# A nanobody against ribosomal protein bL17

Our target is bacterial large ribosomal subunit protein bL17: MRHSNSKRKFGRVKNQRRALMSSLALSLIVRGKIKTSEPKAKELRPFIEKLITNAKKGNPATRRLIISKLSNRSPEVKKLFEVIAPKYKDRNGGYTRLLKLGARKSDGAKMAVIEFV

Our starting nanobody, numbered sequentially along the chain, is: QVQLVESGGGLVQAGGSLRLSCAASGNIYELLVVGWYRQTPGSQRELVATISAEENGFAGNTNYVDSVKGRFTISGDNAKNTVYLQMSSLKPEDTAVYYCNLLVENKNSNLIDSYWGQGTQVTVSS

Computed backbone of the complex, before any changes:
């Protein structure tokens, strides 16, 4: 059953959230560690860990999925496959660590560092 | 620029205690997290404990790997720019080189810089 009006509205919200997660994942891939709000870090964690799990598989279907989820950013995709994923070939999950920080002074947001293990 | 000096390692019998110190010096713009890591030959460096920086010192969030909970305590002294790892009830499995790590926000780029010490050996004999 299609809810086209609701789907268009929810699709816009979903695209904004996907763009946010993609942007955060790209930053994490490039930098190795990023500071962001704790809620965003907690949401990013399963997103990036699934990408690493898929990158370890290495098949063409998972490669196309990763390219799509990382907004066709070839350098970051290359780094994920060639540098990041190989570090974890003997590990199943737990590729990232979340380090809680205190509240940000400006607005009290709970902050965290997320990094690769 | 930023230098870390670990100390307090050594040889100790099982069940004993050691206190590691990590003294930081240099220009530290905005300290985020201090951590202790350890490494044995042939293994990856693993997290042991972290403490986040707070406005009034190292009284922030702590985290410990399960294998050291209840035995190790991380703490800091802002006046001395020093972070400690109090280790008690030491086991032979705790034998490793222990490294201090600082995560610091870079004032020019808002990137996170990571600084490591040279390490201090802890050896726990049976």

Every structure and binding effect we discuss is a model's prediction, not an experimental measurement.

## 1. V33L/E55D

When introduced into this binder, V33L/E55D is predicted to improve binding. In CDR1, V33 touches target L99, and the longer leucine reaches L101 too, plausibly covering more hydrophobic surface. In CDR2, D55 keeps the salt bridge to target K105. The framework also gains contacts, with Q44 hydrogen-bonding to target R91 and L47 meeting target L99. We cannot yet divide the credit, but this variant becomes our parent, the design we mutate next.

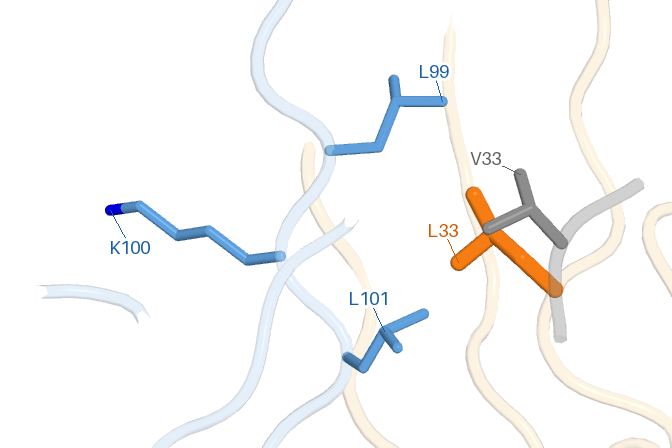
V33L near target L99, K100 and L101, with the old side chain gray, the new one orange and target residues blue. Dashes in these pictures mark polar contacts in a single prediction; the description keeps to bonds found in a majority of the models.

## 2. E105P

For the binder carrying E105P, predicted association is strongly disfavored relative to the parent. E105 in CDR3 forms a salt bridge with target K35, whereas the variant has no reliable docked structure. Proline removes the charge and constrains the backbone, and either could be responsible. We keep the glutamate.

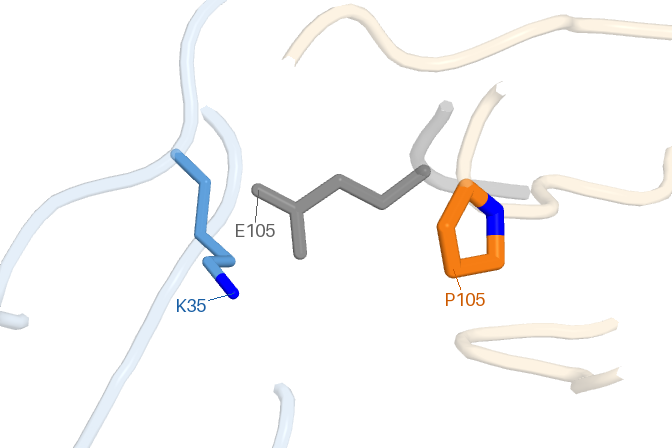
E105P, overlaid on the parent's pose, beside target K35.

## 3. L103Y

We can call L103Y affinity-enhancing in the model. Leucine at this CDR3 position rests against target K33. Tyrosine keeps that contact, adds target L99 and E115, and hydrogen-bonds to E115. Its ring and hydroxyl seem well suited to a patch that mixes nonpolar and charged groups. This is our new parent.

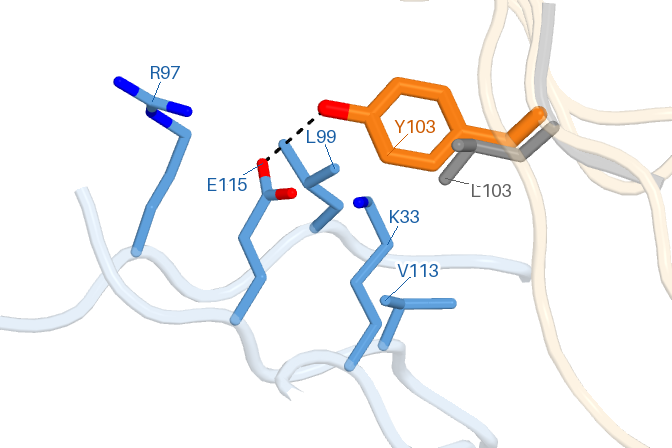
L103Y among target K33, R97, L99, V113 and E115.

## 4. T50W/Y103E

The T50W/Y103E variant's predicted engagement with the target fades sharply. No dependable pose emerges, so we reason from the parent. T50 in CDR2 only grazes target L99, and tryptophan may not fit there. Glutamate at 103 gives up the ring and could put a negative charge beside target E115. Either might be harmful, and we adopt neither.

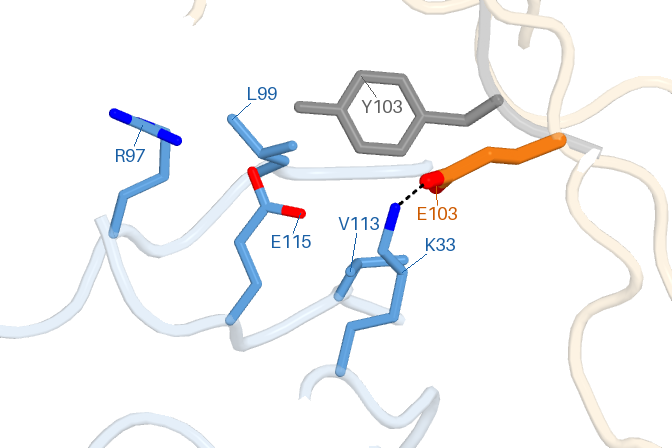
Y103E with target K33, R97, L99, V113 and E115.

## 5. L111I/I112V

Introducing L111I/I112V has essentially no predicted effect on binding. Both residues sit in CDR3. Isoleucine at 111 only brushes target R31, which leucine lies against, while valine at 112 still reaches target K33, I34, K35 and V113. These conservative swaps appear tolerated, and the parent stays.

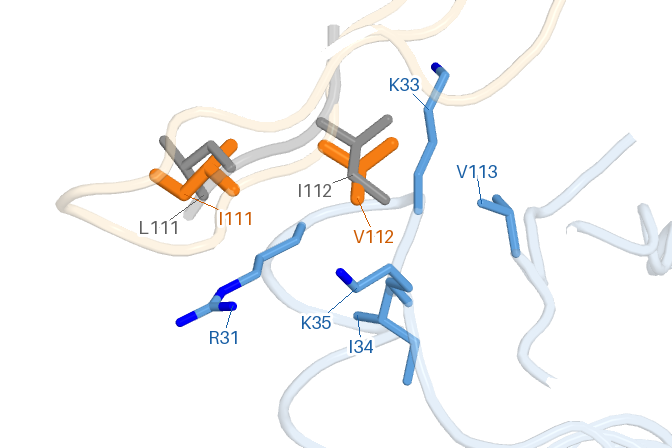
I112V and L111I beside target R31, K33, I34, K35 and V113.

## 6. L32E

With L32E, modelled association is much less favorable than the parent's. L32 in CDR1 leans on target L101. Glutamate retains that contact and even makes a salt bridge with target K35, but binder S52 loses its hydrogen bond to the target L101 backbone. Perhaps the new ion pair cannot repay the cost of placing a charge against a hydrophobic side chain. We keep leucine.

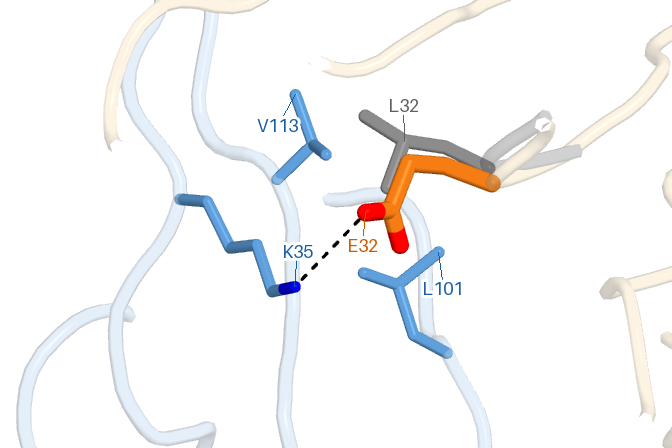
L32E near target K35, L101 and V113.

## 7. Y29G/I112V

The prediction for Y29G/I112V is affinity-neutral. Neither tyrosine nor glycine at 29, in CDR1, holds a lasting target contact, which may be why losing the ring costs so little. V112 keeps the same partners as isoleucine, and binder Y103 picks up target V113 without evident benefit. The parent is unchanged.

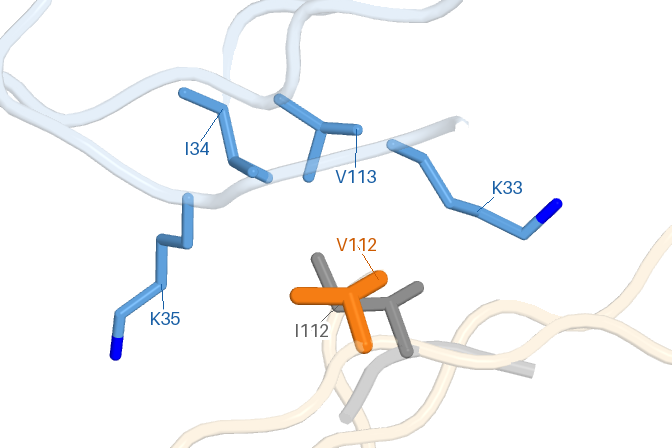
I112V against target K33, I34, K35 and V113.

## 8. I112V

With I112V alone, predicted engagement remains steady. Valine again meets target K33, I34, K35 and V113, so isoleucine's extra carbon seems dispensable. With nothing gained, we stay with I112.

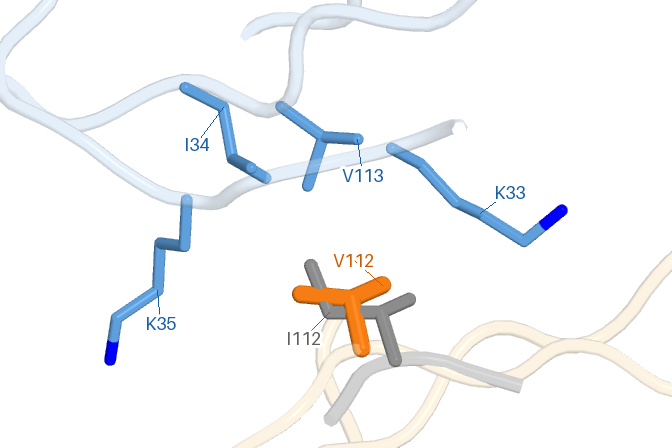
I112V and the neighboring target residues K33, I34, K35 and V113.

## 9. L32R/L111Y

In this binder, L32R/L111Y is predicted to impair binding severely. Arginine keeps the contact with target L101 and hydrogen-bonds to its backbone, but brings a positive charge close to target K35. Tyrosine at 111 still touches target R31. Elsewhere, binder S114 gains a hydrogen bond to target K33, and I112 loses target I34. We cannot isolate the cause, but designs with either charge at 32 fare badly, which suggests a nonpolar site. We drop both mutations.

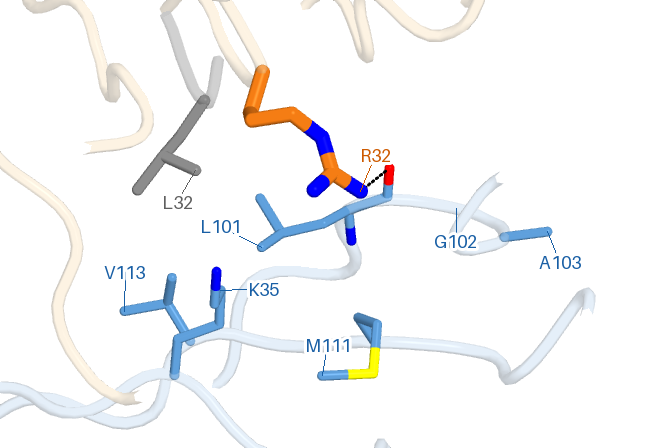
L32R near target K35, L101, G102, A103, M111 and V113.

## 10. S52F/E105K

For the S52F/E105K binder, computed association is heavily disfavored. The model cannot place it with confidence. In the parent, S52 in CDR2 touches target L101 and hydrogen-bonds to its backbone, and phenylalanine could crowd that spot. Lysine at 105 would turn attraction to target K35 into repulsion. Both are plausible causes, and the parent stands.

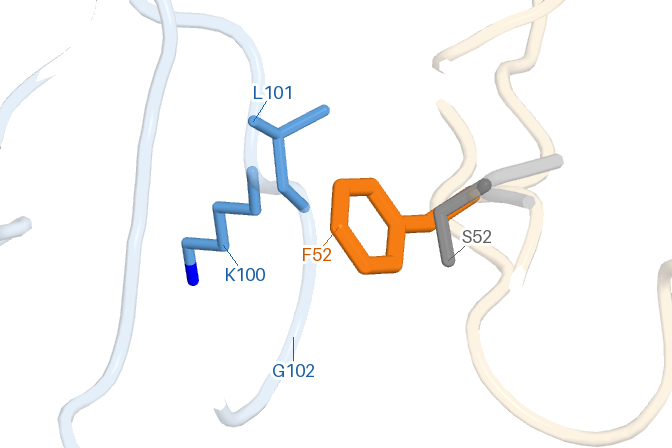
S52F, overlaid on the parent's pose, near target K100, L101 and G102.

## 11. S52A

S52A comes out as affinity-neutral in the model. Alanine stays against target L101 but cannot make serine's hydrogen bond to the backbone. That bond therefore looks expendable, at least when the replacement is small. We retain serine.

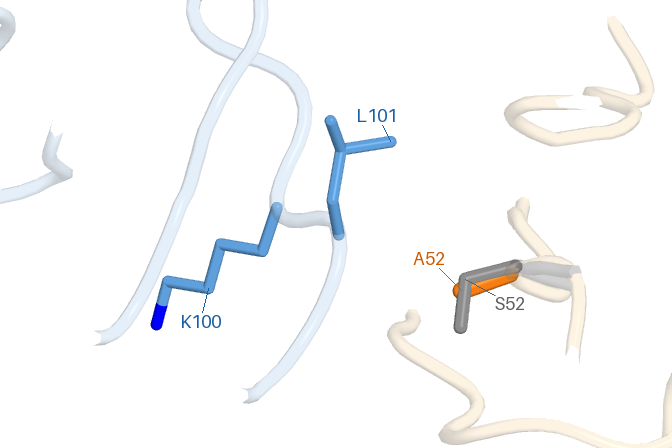
S52A beside target K100 and L101.

## 12. L33S/Y103E

The L33S/Y103E variant's engagement is expected to fall steeply. Once more, there is no trustworthy pose. Serine would strip away leucine's hydrophobic contact with target L99 and L101, while glutamate would forfeit tyrosine's ring and face target E115. Both variants containing Y103E suffer badly, but each carries another mutation, so we cannot blame it alone. We keep L33 and Y103.

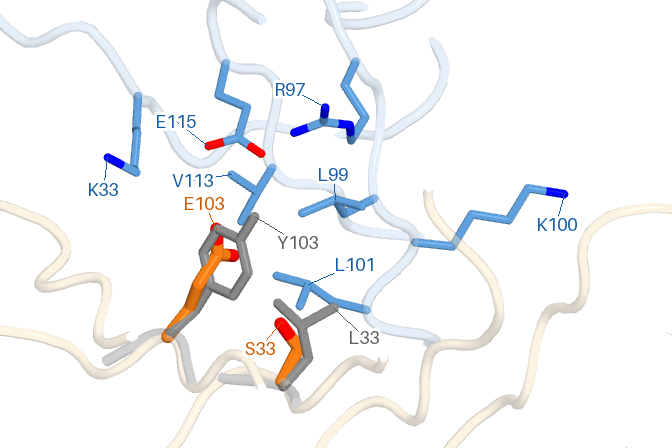
Y103E and L33S, overlaid on the parent's pose, with target K33, R97, L99, K100, L101, V113 and E115.

## 13. L111T/I112M

Introducing L111T/I112M greatly weakens predicted binding. Threonine lets go of target R31, while methionine keeps all of isoleucine's partners. Over in CDR1, L32 loses target L101. A flexible methionine or a polar threonine might shift how the binder sits, but the contacts do not settle which. We carry neither forward.

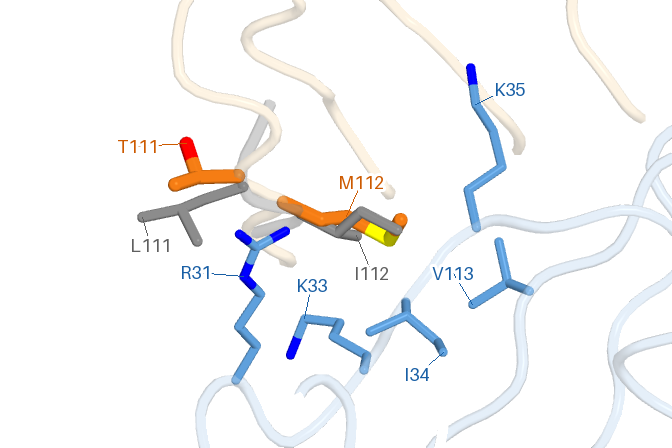
I112M and L111T near target R31, K33, I34, K35 and V113.

## 14. L111I

For the binder carrying only L111I, predicted association is on par with the parent. Notice that isoleucine has no stable contact with target R31 here. Losing that contact is thus unlikely, by itself, to explain the previous variant's drop. The parent remains.

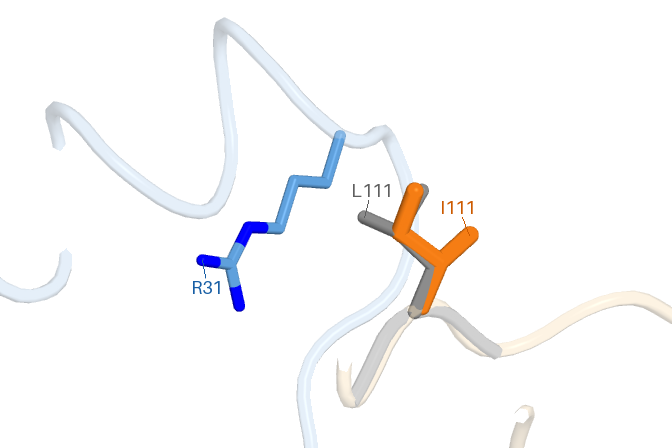
L111I beside target R31.

## 15. S114A

The model marks S114A as affinity-reducing. At this CDR3 position, serine and alanine both only skim target K33, and binder Y103 even gains target V113. The contacts do not explain the loss, though the hydroxyl might help support the loop. We keep serine.

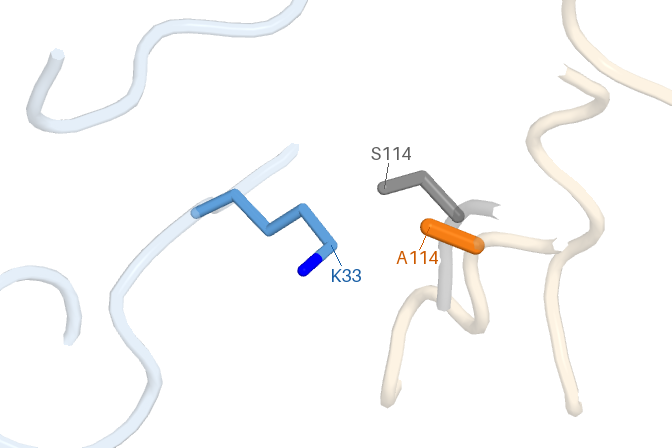
S114A near target K33.

## 16. S52V

With S52V, predicted engagement weakens. Valine still touches target L101, but the backbone hydrogen bond goes, as does binder L32's contact with that same leucine. Since alanine does without the bond, the likelier problem is valine's branched bulk. Serine stays.

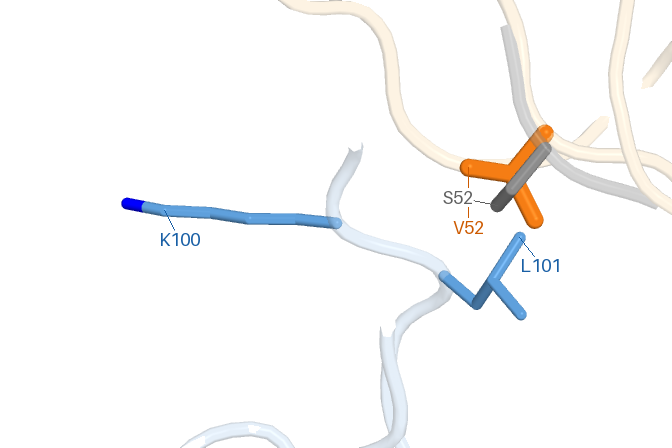
S52V beside target K100 and L101.

## 17. D55E/L111I

Introducing D55E/L111I leaves predicted binding about the same. Glutamate preserves the salt bridge to target K105 and also lies against it, while I111 again loses target R31. As L111I alone is neutral, either acid seems to serve at 55. That hints that V33L supplies the gain in our first variant. We keep the parent.

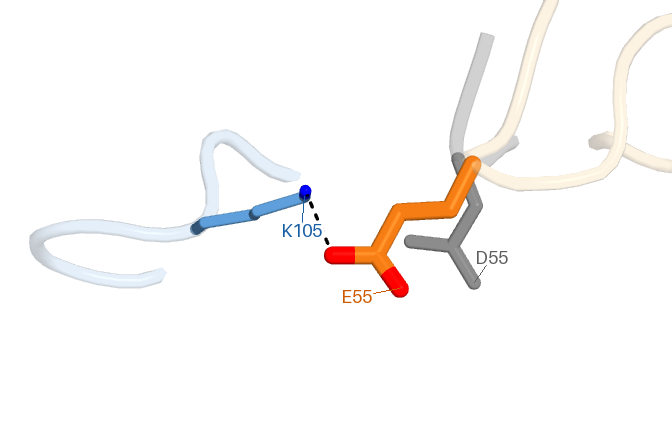
D55E beside target K105.

## 18. G57L/S114K

For the G57L/S114K binder, modelled association is disfavored relative to the parent. Position 57 in CDR2 has no persistent target contact with either residue. K114 forms a salt bridge with target E115 but also approaches the positively charged target R97. Binder I112 gains a backbone hydrogen bond to target K33, while Y103 loses its contact with that lysine. Repulsion, loss of the serine or loss of glycine's flexibility could each contribute. We adopt neither mutation.

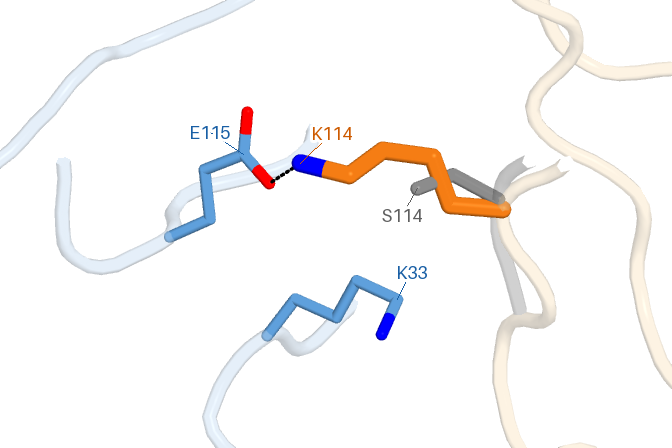
S114K with target K33 and E115.

## What bL17 wants from a binder

Our best design is variant 3, carrying V33L/E55D/L103Y. It has a confidently modelled interface and is predicted to bind far better than the starting nanobody.

Its sequence is: QVQLVESGGGLVQAGGSLRLSCAASGNIYELLLVGWYRQTPGSQRELVATISAEDNGFAGNTNYVDSVKGRFTISGDNAKNTVYLQMSSLKPEDTAVYYCNLYVENKNSNLIDSYWGQGTQVTVSS

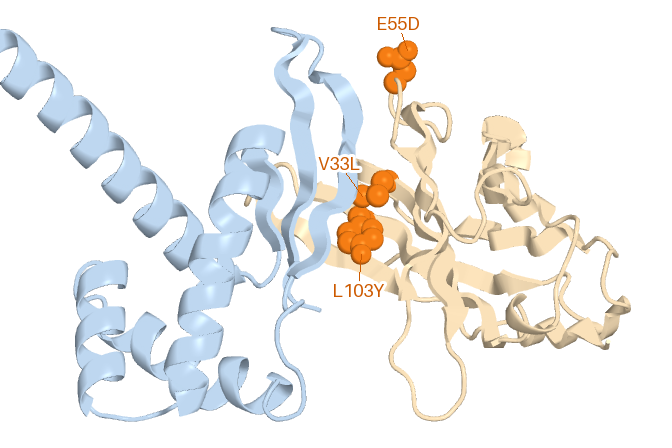
The final complex, with the target pale blue, the binder pale orange and side chains that differ from the start as orange spheres.

So what do the predictions favor? At the center, they favor hydrophobic cover for L99 and L101 on the target's strands, supplied by binder L32 and L33. They favor tyrosine at binder 103, spanning target K33, L99 and E115, and isoleucine or valine at 112, against target K33, I34, K35 and V113.

Around that core, they favor acids facing the target's lysines: binder E105 for K35, and either acid at 55 for K105, which binder E54 also pairs with. Binder position 52 should stay small, as serine or alanine, and 114 does best as serine. Binder Y29 and the contact with target R31 appear less important.

The predictions argue against charge at binder 32, bulk at 52 and proline at 105. More tentatively, because these are tested only in pairs, they discourage an acid at 103, serine at 33 and lysine at 105 or 114. Even on this lysine- and arginine-rich surface, an extra salt bridge is no guarantee of better predicted binding.